# Shaping a nanobody against an HPt domain

The target is an HPt domain-containing protein from Leeuwenhoekiella, and the sequence used may represent just one domain of it. The binding site is mostly helical, with aromatic and aliphatic side chains set among charged ones.

Target sequence: MNSPNLNYVDDLAGDDEKFRSQFIAILKKELPLEIELYRRYMEQEHWKSAAESVHKMKHKLGIAGMDEAYEIAILYEEELKTGAKTSQIAFERELNRLSDFVNDL

The binder is a nanobody (VHH) of 118 residues.

Starting design: QVQLVESGGGLVQPGGSLRLSCVASGFISKDDFMNWFRQAPGKEREFVAGVAGKFGFMYYADSVKGRFTVSRDDAKNTVYLQMNSLKPEDTGVYYCKRSKRGGRSSLWGQGTQVTVSS

Residues are numbered sequentially along each chain, not by an antibody numbering scheme. All structures and outcomes here are computed, and none has been tested experimentally. Each mutant is built on the baseline, the best design so far, and compared with it. Mutations are always in the binder.

## CDR2 and its neighbors

The first mutant is Phe55Val + Phe57Asp. In CDR2, Phe55 rests on the target's Tyr8, Gly62, Ile63 and Tyr70, while Phe57 meets its Phe23, Leu27, His59, Lys60 and Ile63. The pair is predicted to impair binding severely, and no reliable complex emerges. Shrinking one ring and replacing the other with a charge probably leaves this largely nonpolar surface poorly covered.

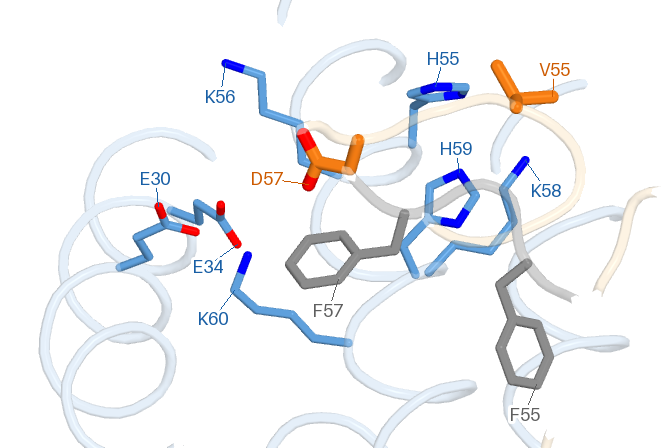
Phe55Val + Phe57Asp near target Glu30, His59 and Lys60, with old side chains in gray, new ones in orange and target residues in blue. Throughout, dashed lines are the polar contacts of just the one model drawn; the text counts only contacts that most of the models share.

In Ala52Asp + Ser99Arg, the CDR2 alanine starts against target Tyr8, and the CDR3 serine only grazes target Leu12. This mutant ranks better and becomes the baseline. Asp52 keeps the packing and adds a hydrogen bond to Tyr8, while Arg99 reaches the backbone of target Asp11. Either new bond could contribute.

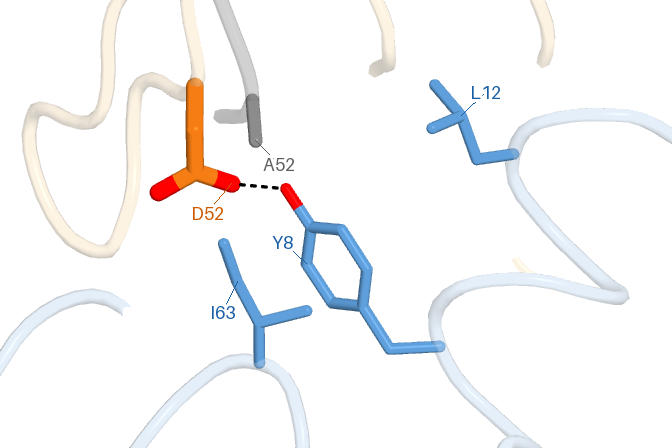
Ala52Asp beside target Tyr8, Leu12 and Ile63.

Tyr59Arg replaces a CDR2 ring lying on the target's Leu12, Phe19, Phe23 and Ile26. Predicted affinity is far lower, and the binder has no dependable placement. A flexible, charged side chain is likely a poor substitute for a flat ring among these hydrophobic residues.

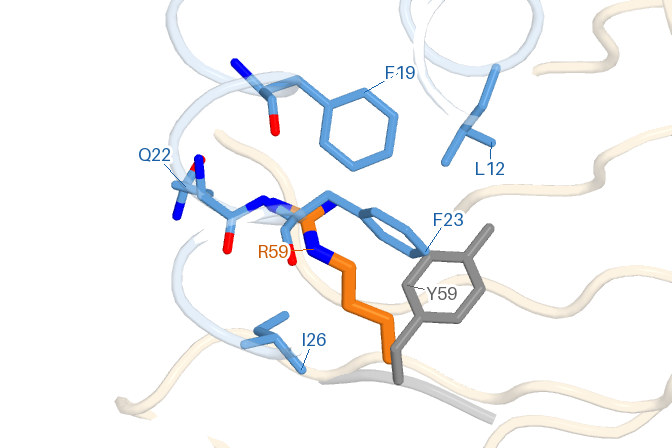
Tyr59Arg laid onto the earlier design's pose, with target Leu12, Phe19, Phe23 and Ile26.

Asp52Asn alters the residue that touches and hydrogen-bonds to target Tyr8. The mutation is expected to hurt. Asparagine makes the same contacts, so these do not explain the difference. Its shape is nearly identical, which suggests that the negative charge matters.

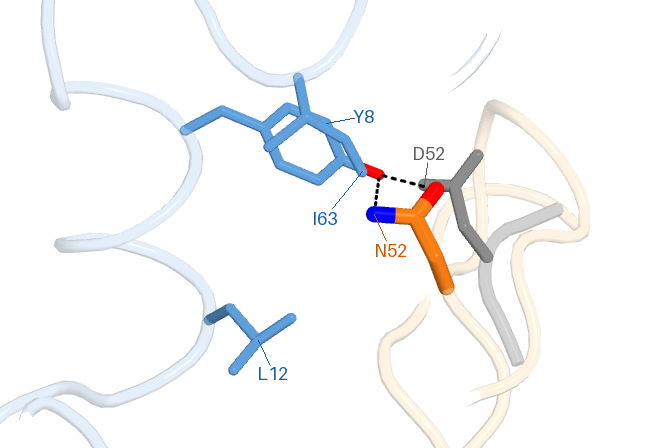
Asp52Asn with target Tyr8, Leu12 and Ile63.

Lys30Ser + Arg99Ser changes a CDR1 lysine with no stable target contact and the arginine bonded to the backbone of target Asp11. The mutant ranks worse. Ser30 stays out of contact and Ser99 merely brushes target Leu12. Losing the backbone bond is the likelier cause, although Lys30Ser is not tested alone. Elsewhere, binder Glu44 gains a salt bridge to target Lys18, and binder Lys54 touches target Tyr8.

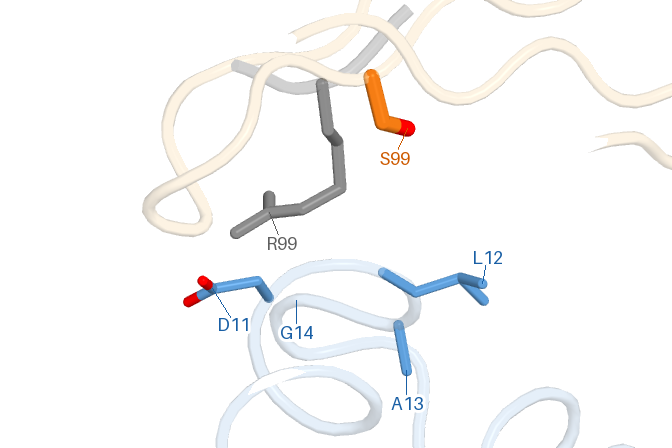
Arg99Ser near target Asp11, Leu12, Ala13 and Gly14.

Lys54Glu reverses the charge of a CDR2 residue that has no persistent contact in the baseline. It is predicted to improve binding and is carried forward. Glu54 makes no lasting contact either, but binder Gly102 gains a backbone hydrogen bond to target Asp11. The benefit may be indirect, through loop conformation or longer-range electrostatics.

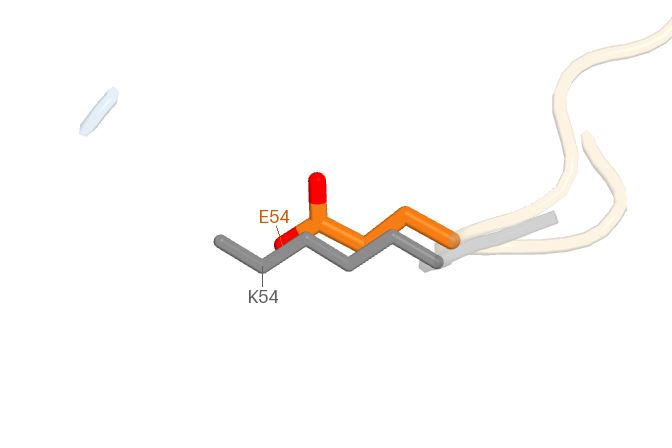
Lys54Glu, with no target residue near enough to draw.

## The aromatic patch

Phe33Ala + Phe55Leu removes two rings. Phe33, in CDR1, covers the target's Tyr8, Asp11 and Leu12. Phe55 retains its original partners and in this baseline also touches target His59, with a backbone hydrogen bond to it. The mutant ranks far worse. The binder shifts, Ala33 reaches only Tyr8, and Leu55 loses stable contact. Binder Asn35 and Phe37 also leave target Phe19. Smaller nonpolar side chains apparently cannot hold the arrangement together, though their separate effects are unknown.

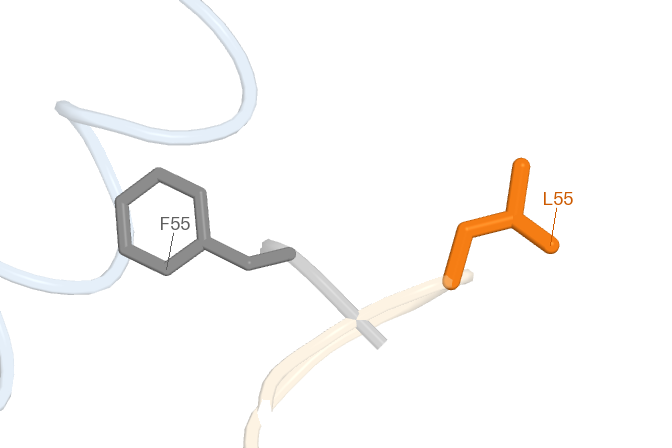
Phe55Leu, with the old binder laid onto the new pose and no target residue close enough to show.

Phe33Tyr + Phe55Trp enlarges the same two rings, which flank target Tyr8. Predicted affinity falls sharply. Tyr33 keeps its packing and adds a hydrogen bond to target Asp11, but Trp55 loses target His59 and Ile63, and binder Asp52 lets go of Tyr8. The bulkier indole may fit badly, although the added hydroxyl cannot be ruled out as a cause.

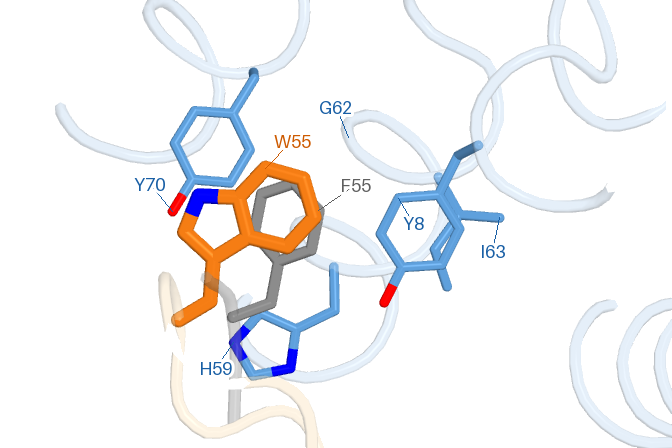
Phe55Trp among target Tyr8, His59, Gly62, Ile63 and Tyr70.

Tyr59Arg + Arg101Asn replaces the tyrosine on target Leu12, Phe19 and Phe23, together with a CDR3 arginine that lies against target Tyr8 and forms a salt bridge with Asp11. These mutations are expected to hurt greatly. The binder adopts a different pose, with Arg59 hydrogen-bonded to the target backbone at Leu12 and Ala13, and Asn101 to the backbone at His59 and Ile63. The new bonds seem a poor exchange for the original packing and salt bridge.

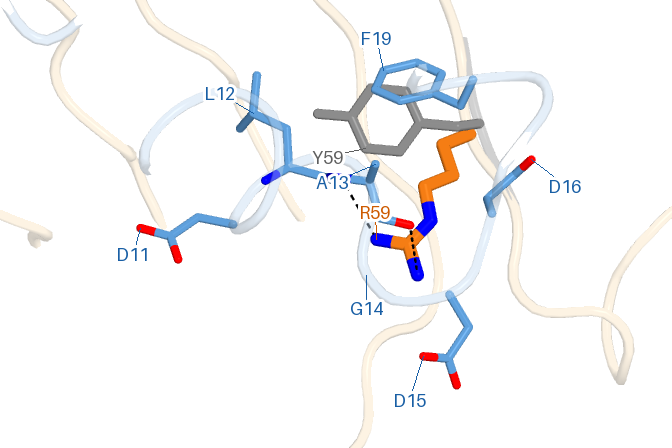
Tyr59Arg near target Leu12, Ala13, Asp16 and Phe19, with the old binder laid onto the new pose.

Phe57Tyr + Arg104Lys adds a hydroxyl to the ring on target Phe23, Leu27, His59 and Ile63, and swaps a CDR3 residue with no regular contact. The pair is predicted to improve binding, and both mutations enter the baseline. Tyr57 preserves the packing and hydrogen-bonds to target Glu30, while Lys104 stays clear and binder Tyr59 loses target Leu12. The tyrosine is the plausible contributor, since it suits a boundary between nonpolar and acidic surface, but it is not isolated.

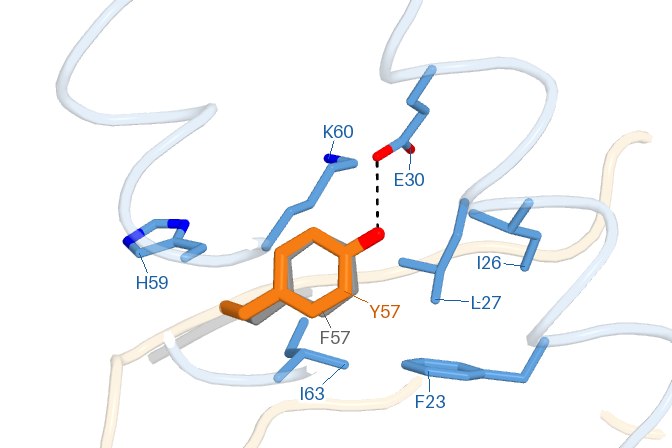
Phe57Tyr with target Phe23, Leu27, Glu30, His59 and Ile63.

Asn35Val + Tyr57Asn changes the CDR1 residue on target Phe19 and that newly introduced tyrosine. The mutant ranks much worse. In a shifted pose, Val35 hardly reaches target Leu12, and Asn57 trades the hydrophobic patch and Glu30 for target Lys56. Binder Lys65 also comes near the like-charged target Lys29. A small amide probably cannot replace the ring, and the valine may add to the loss.

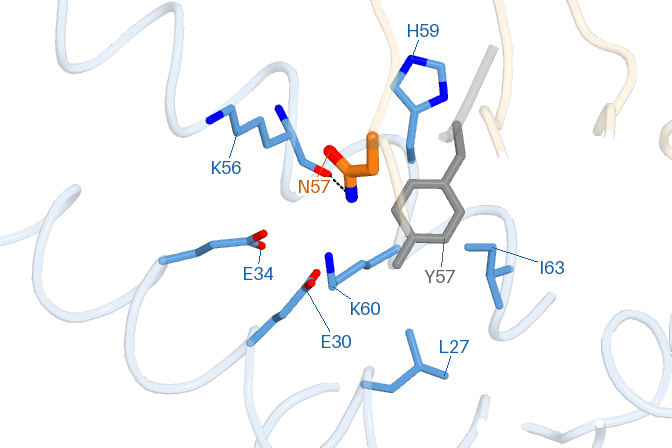
Tyr57Asn near target Leu27, Glu30, Lys56 and His59.

## Loop contacts around the target's His59, Tyr8 and Asp11

Gly56Gln + Gly102Lys adds side chains to a CDR2 glycine that skims target His59 and to the CDR3 glycine whose backbone bonds to target Asp11. Predicted affinity is essentially unchanged, so the baseline stands. Gln56 remains marginal, Lys102 loses the bond, and binder Phe55 no longer packs against His59. New packing by binder Tyr59, Arg99 and Arg101 on target Leu12, Gly14 and Asp11, respectively, may compensate.

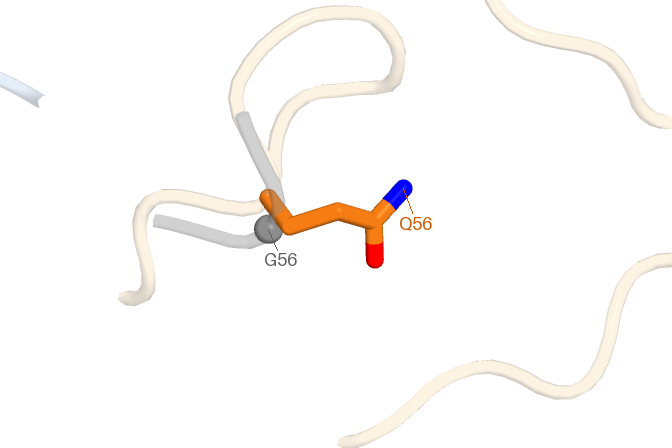
Gly56Gln, with no target residue within drawing distance.

Asp52Glu + Gly102Arg lengthens the acid bonded to target Tyr8 and again replaces the glycine bonded to Asp11. The mutant ranks about level with the baseline and is not kept. Glu52 holds its hydrogen bond and also touches target Leu12, while Arg102 makes only slight contact with Asp11. Set beside Asp52Asn, this suggests that charge matters more than length at position 52.

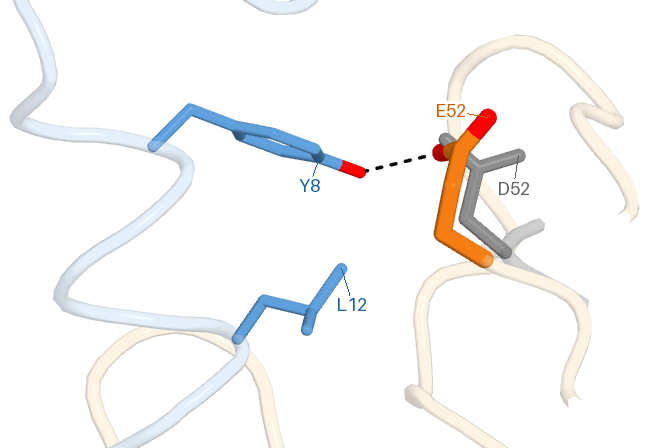
Asp52Glu beside target Tyr8 and Leu12.

Phe55Asn replaces only the ring that spans the target's Tyr8, His59, Gly62, Ile63 and Tyr70. It is expected to hurt. Asn55 retains the His59 contacts and hydrogen-bonds to Tyr70, but gives up Tyr8, Gly62 and Ile63. The polar bond apparently does not repay the lost packing.

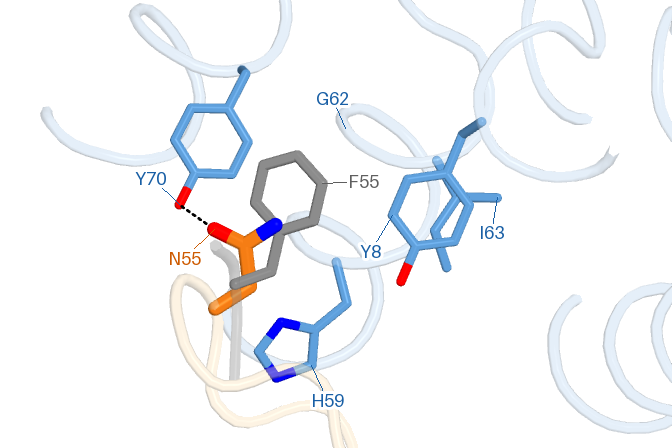
Phe55Asn with target Tyr8, His59, Gly62, Ile63 and Tyr70.

## The surface around the target's Asp11 and Leu12

Phe33Glu + Arg101Thr removes the ring on target Tyr8, Asp11 and Leu12, along with the arginine that touches Tyr8 and pairs with Asp11. Predicted affinity is much lower, and no trustworthy pose is found. Placing an acid near Asp11 while removing its positive partner is probably unfavorable on both counts.

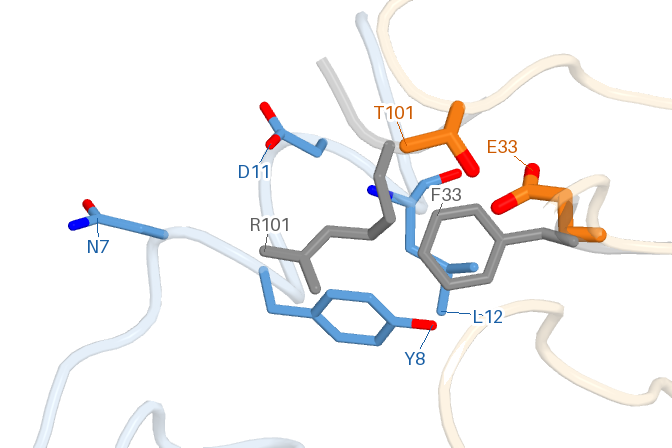
Phe33Glu + Arg101Thr near target Asn7, Tyr8, Asp11 and Leu12.

Tyr59Gly + Lys97Asn changes the tyrosine, now resting on target Phe23 and Ile26, and a CDR3 lysine at the fringe of target Leu12 and Phe19. The pair is predicted to impair binding greatly. Gly59 scarcely reaches target Ile26 and Glu30, Asn97 has no steady partner, and binder Asn35 and Phe37 lose target Phe19. As with the arginine mutants, the missing ring at position 59 is a likely cause.

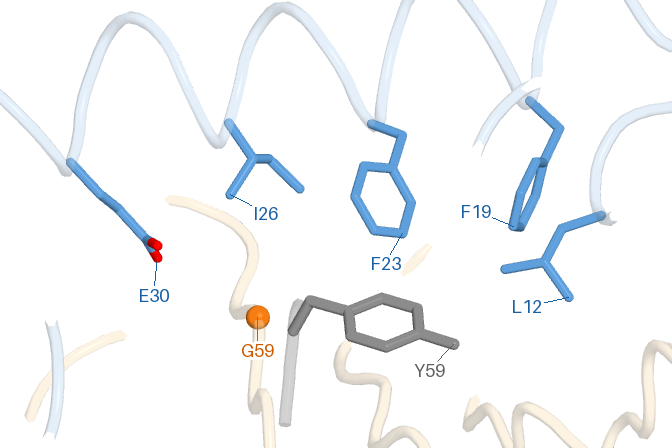
Tyr59Gly with target Leu12, Phe19, Phe23, Ile26 and Glu30.

Arg99His + Arg101Ser replaces both arginines that engage target Asp11, the first through a hydrogen bond to its backbone and the second through a salt bridge. This mutant ranks far worse. His99 keeps the backbone bond and touches target Leu12. Ser101 hydrogen-bonds to Asp11, but the salt bridge and its packing on target Tyr8 disappear, as do the Asn35 and Phe37 contacts with target Phe19. Hydrogen bonds alone seem insufficient here, perhaps because the acid favors positive charge.

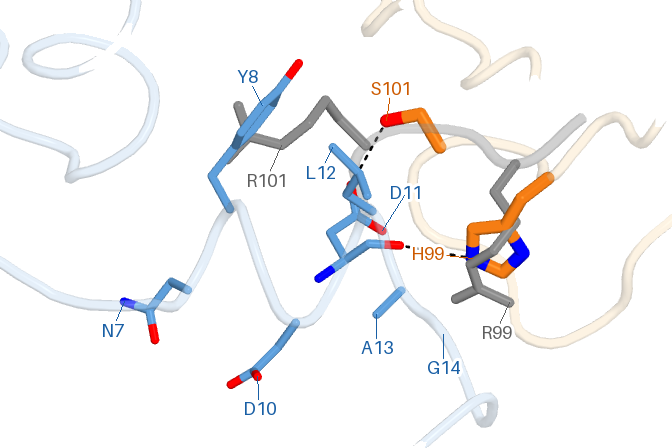
Arg99His + Arg101Ser near target Tyr8, Asp11, Leu12 and Gly14.

Phe33Glu alone replaces the ring over target Tyr8, Asp11 and Leu12 while leaving Arg101 in place. It is expected to hurt severely. Glu33 touches only Leu12, binder Asn35 and Phe37 lose target Phe19, and binder Phe55 stops packing against target His59. The ring appears to support the wider interface, and repulsion from Asp11 may compound its loss.

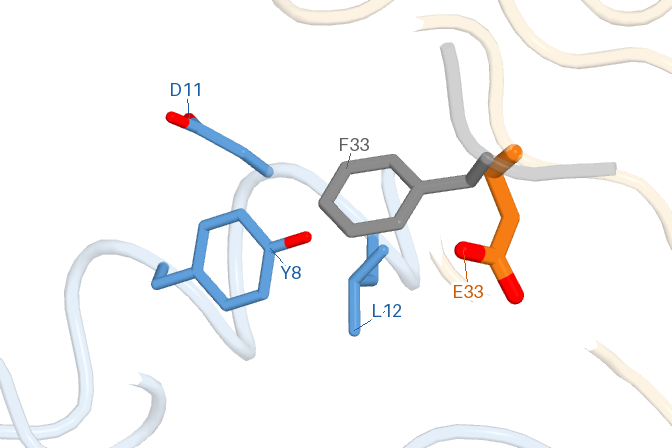
Phe33Glu beside target Tyr8, Asp11 and Leu12.

## The assembled interface

The best design overall carries Ala52Asp + Lys54Glu + Phe57Tyr + Ser99Arg + Arg104Lys. It ranks far better than the starting design, and its interface is predicted with confidence.

Final design: QVQLVESGGGLVQPGGSLRLSCVASGFISKDDFMNWFRQAPGKEREFVAGVDGEFGYMYYADSVKGRFTVSRDDAKNTVYLQMNSLKPEDTGVYYCKRRKRGGKSSLWGQGTQVTVSS

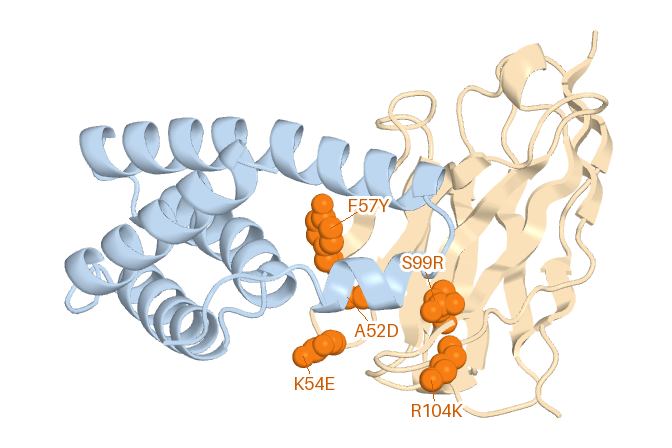
The whole final complex, with the target in pale blue, the binder in pale orange and side chains that differ from the start as orange spheres.

## What this target wants from a binder

The predictions favor an aromatic core: binder Phe33 on target Tyr8 and Leu12, Phe55 between target Tyr8, Ile63 and Tyr70, Tyr57 on target Phe23 and Leu27 with its hydroxyl reaching Glu30, and Tyr59 on target Phe23 and Ile26. Binder Asn35, Phe37 and Phe47 cover target Phe19, a contact weakened in several low-ranking mutants.

Around this core, they favor an acid at binder position 52 for target Tyr8, and arginines at 99 and 101 for target Asp11, although the evidence for the arginines comes from paired mutations. Glutamate is preferred to lysine at 54, and positions 56 and 102 appear tolerant. In the framework, binder Asp62 and Lys65 form salt bridges with target Lys29 and Glu30, but their importance is untested.

The predictions disfavor shrinking the core rings or replacing them with charges, removing positive charge near target Asp11, and enlarging positions 33 and 55 together. New hydrogen bonds accompany predicted gains when the existing packing is largely preserved, and they do not make up for a lost ring.